The target is a Sel1 repeat family protein from *Reyranella soli*, and the binder is a minibinder of 67 residues. Sel1 repeats are short helical repeats that stack side by side.

Target sequence: MVPMRMFRTIASGLAIGLTSPAVAQTLEDAAARIRPLAEQGQARWQNMLGTCYESGIGGVSQDYAEALKWFRKAAEQGYGDAFANMADLYAGGHGVPQNYVLAYMYVELASAQHAETQILKMTRAVVLKKVTNAQIVEAKRLAAQCLSANFKGCEKM

Starting binder: MTKEERKADAKLRVQKLKQFTADTRDFQYELGPELDPSIALTEEQYKAEMAKLDAKHKAAMEAIDNA

Predicted complex (target, then binder):
């Protein structure tokens, strides 16, 4: 068991503060607990570690470049939720220059991997308002190329 | 960004936090018996965290409306 439990550092926990400190303590060190699994190459945990950096949660400060790095590692394994997160980063210009064609390419890839989550649906709606029909055609062509390349190097095609 | 775009973005940010909270609960389950049960989210704790996220969402909508 990891001795680095937040209990000793969260003096405002349930033993003292009588709020929901156990929930806060459980989530407070999530990045440190996830990192070894992400470093082993597990796409789910790479995606979750990326979310920690994207939002500045789990014990790390917000860092879009680090978030992009971890999301890309998961995306290169075909992990559908990572495609949705890549789409969101490109749509917002977070850690990368804003690019709605690449954002829509990643929406298509997420859908192709059956990642029809609420996050994907919301991201698709935002991106669709920003692309022309010609850009949709180009994004679909790029998605097919990305799939053929086993999800590698897709941002440089 | 327009007010509508800022609201859509705030909704998306909250949805990501909700999904992370749910996945963290599932992650602890998937670690099996090595996981310390004293730090696992109970259903009550999970619902409390989700309520905090709902309150954060409502506050963000009000701030955007008042800007």
């Amino acid at each position: 068991m990891v001795p680095m439990r937040m209990f000793r550092t969260i003096a405002s926990g349930l033993a003292i503060g009588l709020t929901s400190p156990a929930v806060a303590q459980t989530l407070e060190d999530a990045a440190a607990r996830i990192r070894p699994l992400a470093e082993q190459g597990q796409a789910r945990w790479q995606n979750m570690l990326g979310t920690c950096y994207e939002s500045g949660i789990g014990g790390v400060s917000q860092d879009y470049a680090e978030a992009l790095k971890w999301f890309r590692k998961a995306a290169e394994q075909g992990y559908g939720d990572a495609f949705a997160n890549m789409a969101d980063l490109y749509a917002g210009g977070h850690g990368v220059p804003q690019n709605y064609v690449l954002a829509y390419m990643y929406v298509e890839l997420a859908s192709a991997q059956h990642a029809e989550t609420q996050i994907l649906k919301m991201t698709r709606a935002v991106v669709l308002k920003k692309v022309t029909n010609a850009q949709i055609v180009e994004a679909k062509r790029l998605a097919a190329q990305c799939l053929s390349a086993n999800f590698k190097g897709c941002e440089k095609m | 960004m327009t007010k509508e775009e800022r609201k859509a973005d705030a909704k998306l940010r909250v949805q990501k936090l909700k999904q992370f909270t749910a996945d963290t609960r599932d992650f602890q389950y998937e670690l099996g018996p090595e996981l310390d049960p004293s730090i696992a989210l109970t259903e009550e704790q999970y619902k409390a965290e989700m309520a905090k996220l709902d309150a954060k969402h409502k506050a963000a909508m009000e701030a955007i409306d008042n800007a």

No one has measured binding here: the structures and the effects of every swap are outputs of a structure prediction model.

In the starting complex, most contacts come from the binder's long first helix. Its F20 sits among the target's L27, A30, I34, M48, T51, C52 and I57, a largely greasy pocket. On one side, binder L12 rests on target I119 and M122, while binder R13 and K16 pair with the acidic E54 and D88. On the other side, binder F27 lies against target W45, and binder E30 pairs with target R44. A loop and a second helix complete the binder, near the target's first helix and the loop after it. Each design below is compared with the running best, which changes only when a design is predicted to beat it.

### T24A/D26N

Binding to the target under T24A/D26N is predicted to be preserved, so the running best stays as it is. Binder T24 packs on target L27; A24 only brushes M48. D26 has no steady target contact, and neither does N26. The pose shifts, and new contacts appear elsewhere, including binder L31 on target W45 and a salt bridge from binder D36 to target R33. These may make up for the smaller side chain at 24.

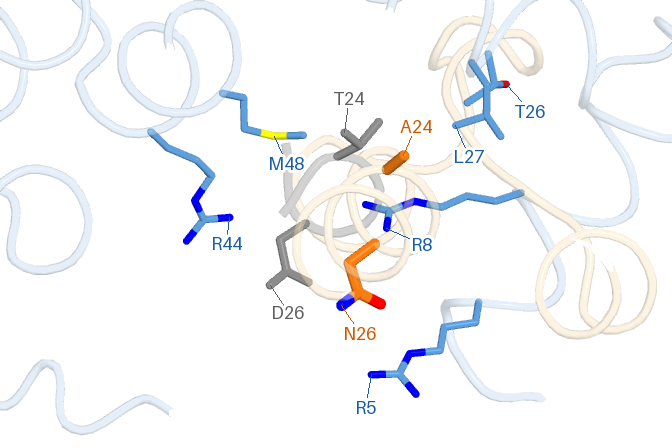
Close-up of T24A/D26N, with the old side chains gray, the new ones orange and target residues including L27, R44 and M48 blue. These views use one predicted model apiece and draw its polar contacts as dashes; the description keeps to bonds found in a majority of the models.

### L12H

Predicted outcome of L12H: it destabilizes the complex with the target, and the swap is dropped. Binder L12 packs on target I119 and M122. H12 keeps M122, loses I119, and gains hydrogen bonds to D88 and T123. Meanwhile, the neighboring binder R13 loses its salt bridges to target E54 and D88. A likely reason is that a polar ring suits this greasy patch less well than leucine, and the new hydrogen bonds don't make up the loss.

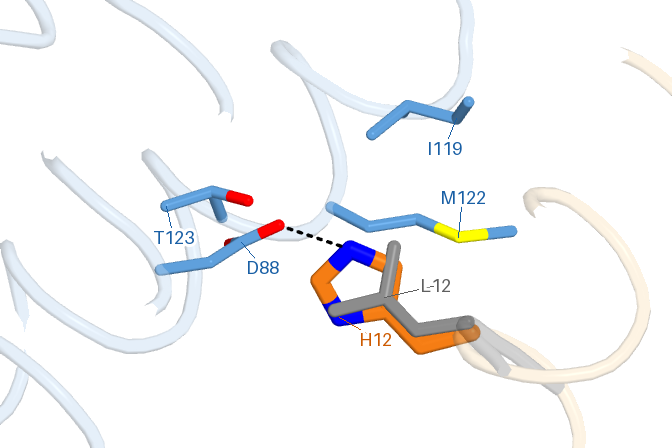
Close-up of L12H beside target residues D88, I119, M122 and T123.

### T24V/Q45E

For the mutation T24V/Q45E, the predicted binding call is much improved relative to the running best, so both swaps are carried forward. At 24, valine packs on target L27 just as threonine did, but with a fully greasy side chain. At 45, on the binder's second helix, glutamine has no steady target contact, while E45 forms salt bridges with target R5 and R8 and packs on A24. Opposite charges plausibly help here, but the swaps came together, so neither can claim the gain.

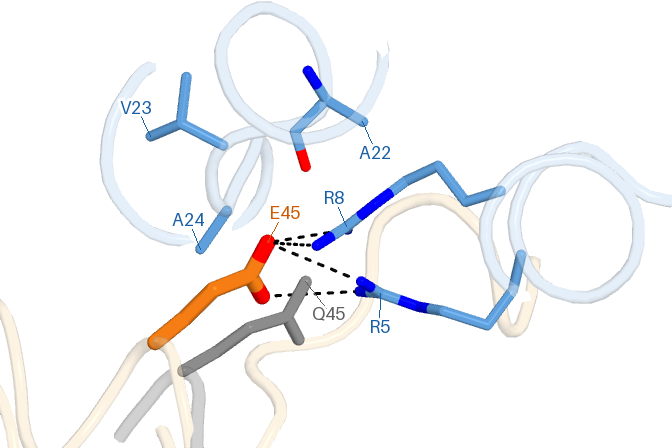
Close-up of Q45E near target residues R5, R8, A22, V23 and A24.

### S38Y

If S38Y is introduced, the predicted verdict for binding is impairment, and the running best stands. Binder S38, in the loop, packs on target R5. Y38 finds no steady target contact, and binder F20 loses its packing on target L27. Tyrosine is probably too bulky for this spot.

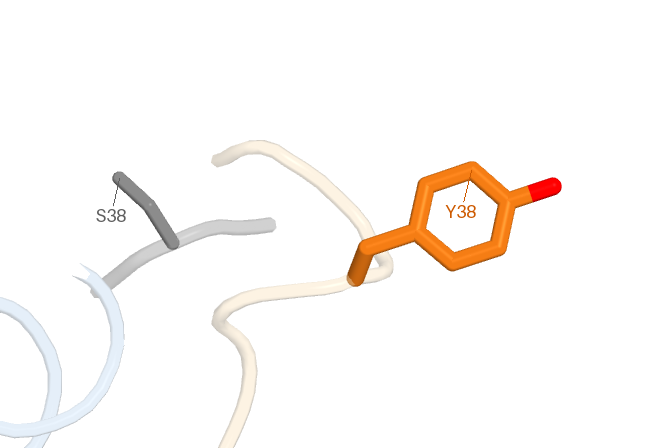
Close-up of S38Y with the old binder laid onto the new pose, where no target residue is close enough to be drawn.

### F27L

Binding to the target under F27L is predicted to be impaired, so F27 stays. In the running best, F27 packs on target R44 and W45. L27 keeps W45 and reaches I34, but the pose shifts: binder E30 loses its salt bridge to target R44, and binder F20 loses I34 and T51. Binder D23 picks up a salt bridge to R44, which doesn't rescue the design. The smaller, non-aromatic side chain probably fills this area less well.

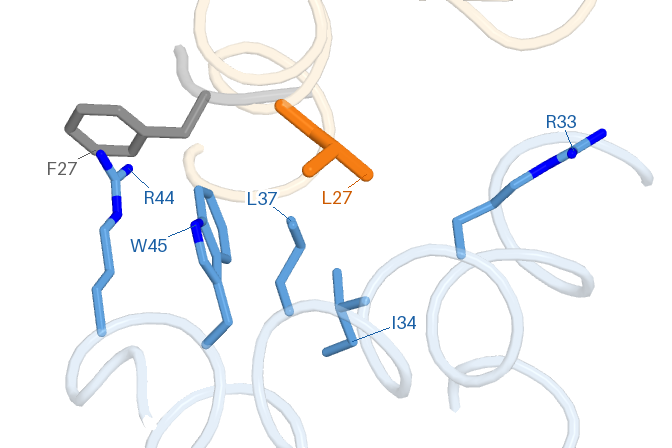
Close-up of F27L among target residues R33, I34, L37, R44 and W45.

### E30A

Predicted outcome of E30A: it destabilizes the complex with the target, and the swap is not kept. Binder E30 forms a salt bridge with target R44, and both packs on and hydrogen-bonds to W45. A30 merely grazes W45. The simplest reading is that alanine has no charge to offer the arginine, though binder R13 also loses its salt bridge to target E54.

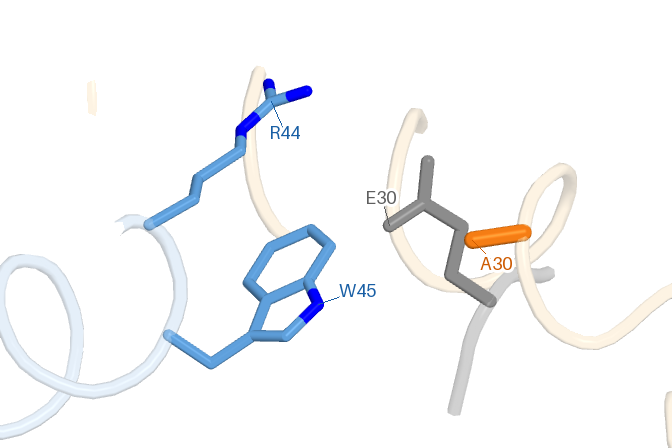
Close-up of E30A beside target residues R44 and W45.

### F20L

For the mutation F20L, the predicted binding call is much weakened relative to the running best, which keeps its phenylalanine. F20 touches seven target residues: L27, A30, I34, M48, T51, C52 and I57. L20 holds on to the last four but loses L27, A30 and I34. Leucine is just as greasy but smaller, so it probably leaves part of the pocket unfilled.

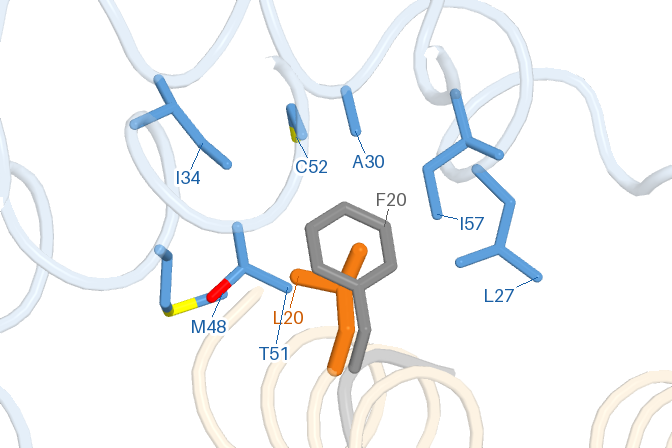
Close-up of F20L in the pocket formed by target residues L27, A30, I34, M48, T51, C52 and I57.

### P37Y

If P37Y is introduced, the predicted verdict for binding is impairment, so the swap is dropped. The backbone of binder P37 hydrogen-bonds to target R5. Y37 has no steady target contact, and the pose shifts. R5 also loses its hydrogen bond with the backbone of binder A40 and its salt bridge with E45. Exchanging a rigid proline for a bulky tyrosine may disturb the loop that holds these contacts in place.

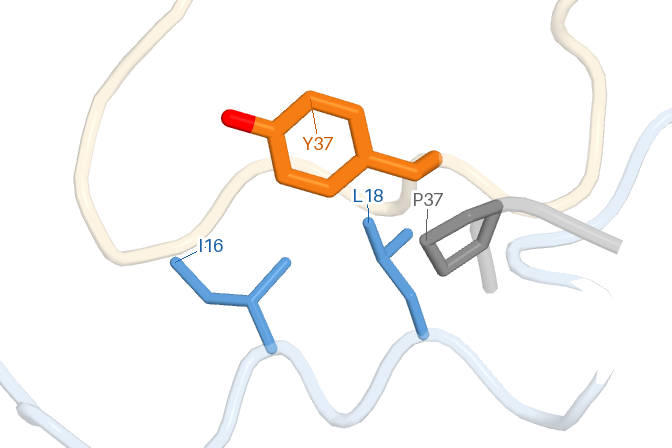
Close-up of P37Y with the old binder laid onto the new pose, near target residues I16 and L18.

### V24L/E45A

Binding to the target under V24L/E45A is predicted to be preserved, and the running best is unchanged. L24 keeps target L27 and adds T26 and W45. A45 gives up the salt bridges to target R5 and R8 and packs on V23 instead. The extra greasy contact at 24 may offset the lost charge pairing at 45, but the paired swaps can't show this separately.

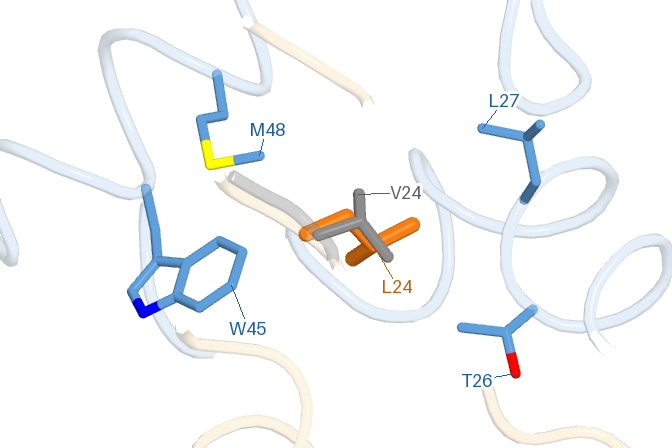
Close-up of V24L beside target residues T26, L27, W45 and M48.

### A40D

Predicted outcome of A40D: it strongly destabilizes the complex with the target, so A40 remains. The backbone of A40, in the binder's loop, hydrogen-bonds to target R5. D40 has no steady target contact, the pose shifts, and binder E45 loses its salt bridge to R5. A negative charge might be expected to suit an arginine, yet here it forms no pairing. The larger, charged side chain seems to fit the loop poorly.

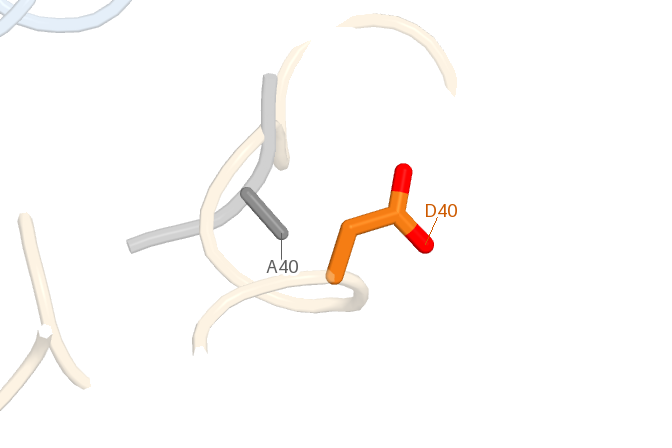
Close-up of A40D with the old binder laid onto the new pose, where no target residue is close enough to be drawn.

### S38I

For the mutation S38I, the predicted binding call is much weakened relative to the running best, and serine is retained. S38 packs on target R5, whereas I38 only skims T26 and R33. The pose shifts, and R5 loses both the backbone hydrogen bond from binder A40 and the salt bridge from E45. As with tyrosine here, a side chain larger than serine probably doesn't fit.

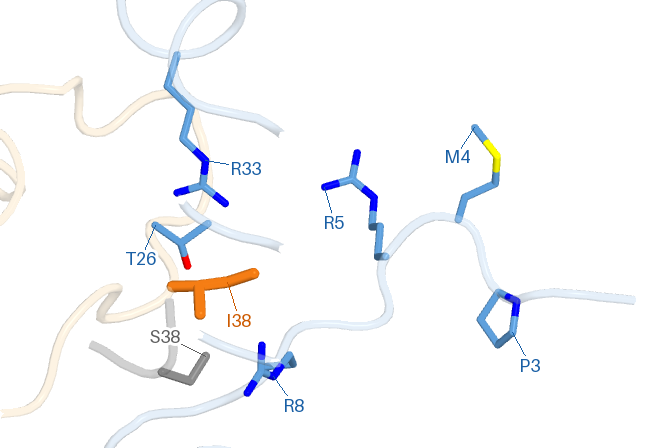
Close-up of S38I with target residues P3, M4, R5, R8, T26 and R33.

### R25L

If R25L is introduced, the predicted verdict for binding is improvement, and the swap joins the running best. Binder R25, on the first helix, has no steady target contact; L25 packs on target V23. The pose shifts, and binder D23 and D26 both form salt bridges with target R44. On the other side, binder R13 loses its salt bridge to E54, and L17 loses I57. Greasy contact with V23 is a plausible source of the gain, perhaps helped by the new charge pairs.

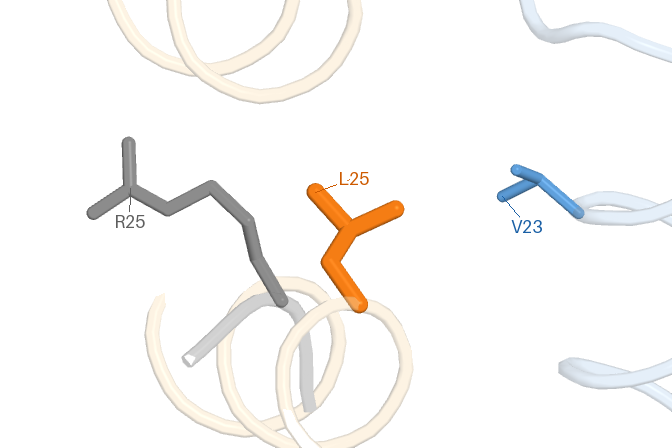
Close-up of R25L beside target residue V23.

### Q28M

Binding to the target under Q28M is predicted to be preserved, so the running best stays put. The Q28 side chain hydrogen-bonds to target T26 and the backbone of A22, and packs on V23 and T26. M28 loses the hydrogen bonds but packs on all three residues. Greasy packing seems to stand in for the polar contacts.

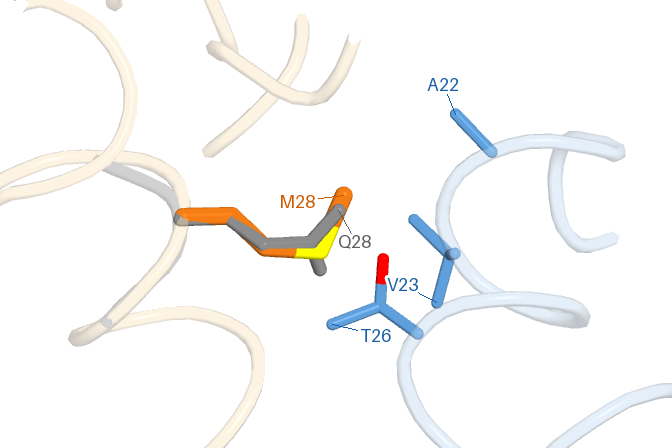
Close-up of Q28M against target residues A22, V23 and T26.

### I39V

Predicted outcome of I39V: it leaves the complex with the target unchanged, and I39 is kept. Binder I39, in the loop, packs on target R33; V39 does too, and adds A22. The two side chains are similar in size and greasiness, which fits the even result.

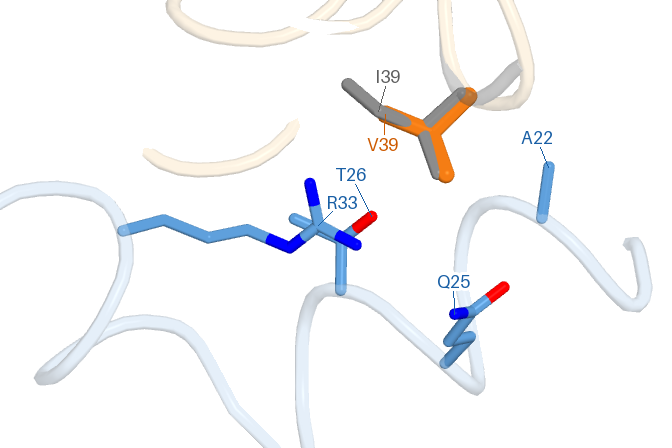
Close-up of I39V near target residues A22, Q25, T26 and R33.

### Q15E/Q28M

For the mutation Q15E/Q28M, the predicted binding call is unchanged relative to the running best, which is retained. E15 packs on target Q118, I119 and M122, exactly as Q15 does. M28 again trades hydrogen bonds for packing on A22, V23 and T26. Q28M alone was also predicted neutral, so adding Q15E makes no visible difference.

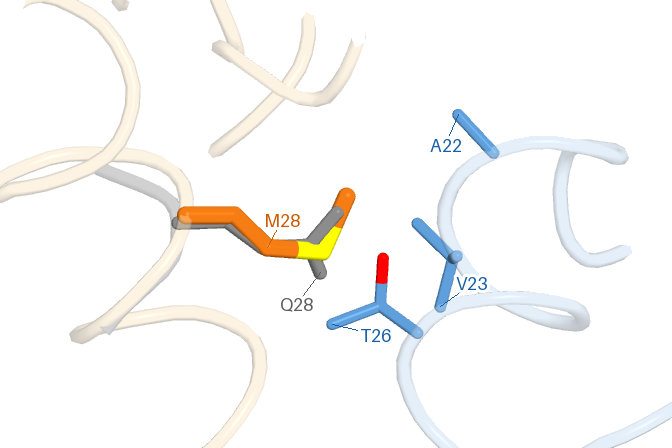
Close-up of Q28M, from the Q15E/Q28M design, against target residues A22, V23 and T26.

### A10R/K52R

If A10R/K52R is introduced, the predicted verdict for binding is no change, and neither swap is kept. Binder A10 packs on target F7, a contact R10 loses. On the second helix, K52 barely reaches target L18, while R52 hydrogen-bonds to its backbone. This loss and gain may cancel, but the pair can't be separated.

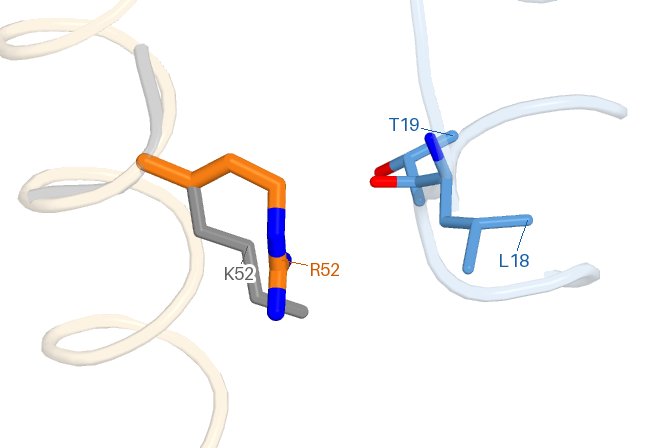
Close-up of K52R beside target residues L18 and T19.

### The overall best

The best design carries T24V, Q45E and R25L, and is predicted to bind far better than the start.

Final binder: MTKEERKADAKLRVQKLKQFTADVLDFQYELGPELDPSIALTEEEYKAEMAKLDAKHKAAMEAIDNA

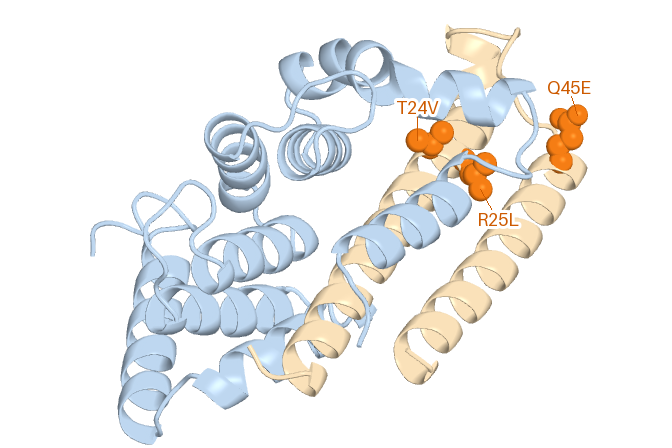
The whole final complex, with the target pale blue, the binder pale orange and the side chains that differ from the start shown as orange spheres.

### What this target wants from a binder

The predictions favor a first helix that fills the target's greasy pocket with a large aromatic side chain. F20 does this, and trimming it to leucine is costly. F27, near W45, also favors an aromatic over leucine. At 12, facing I119 and M122, leucine is preferred to histidine.

Charge matters at the edges. Target R44 favors an acid at binder position 30, and the acidic E54 and D88 sit opposite binder R13 and K16, which were never swapped. An acid at 45 can pair with R5 and R8, but its own value is unproven, because E45 arrived with V24 and was removed alongside V24L.

Greasy side chains suit position 25, where leucine meets V23, and appear to be accepted at 24, although every swap there came with another. Positions 28 and 39 are tolerant: glutamine or methionine serves at 28, isoleucine or valine at 39.

The loop near R5 calls for restraint. The predictions favor keeping P37, the small S38 and the small A40, and avoiding bulk at 37 and 38 or an acid at 40.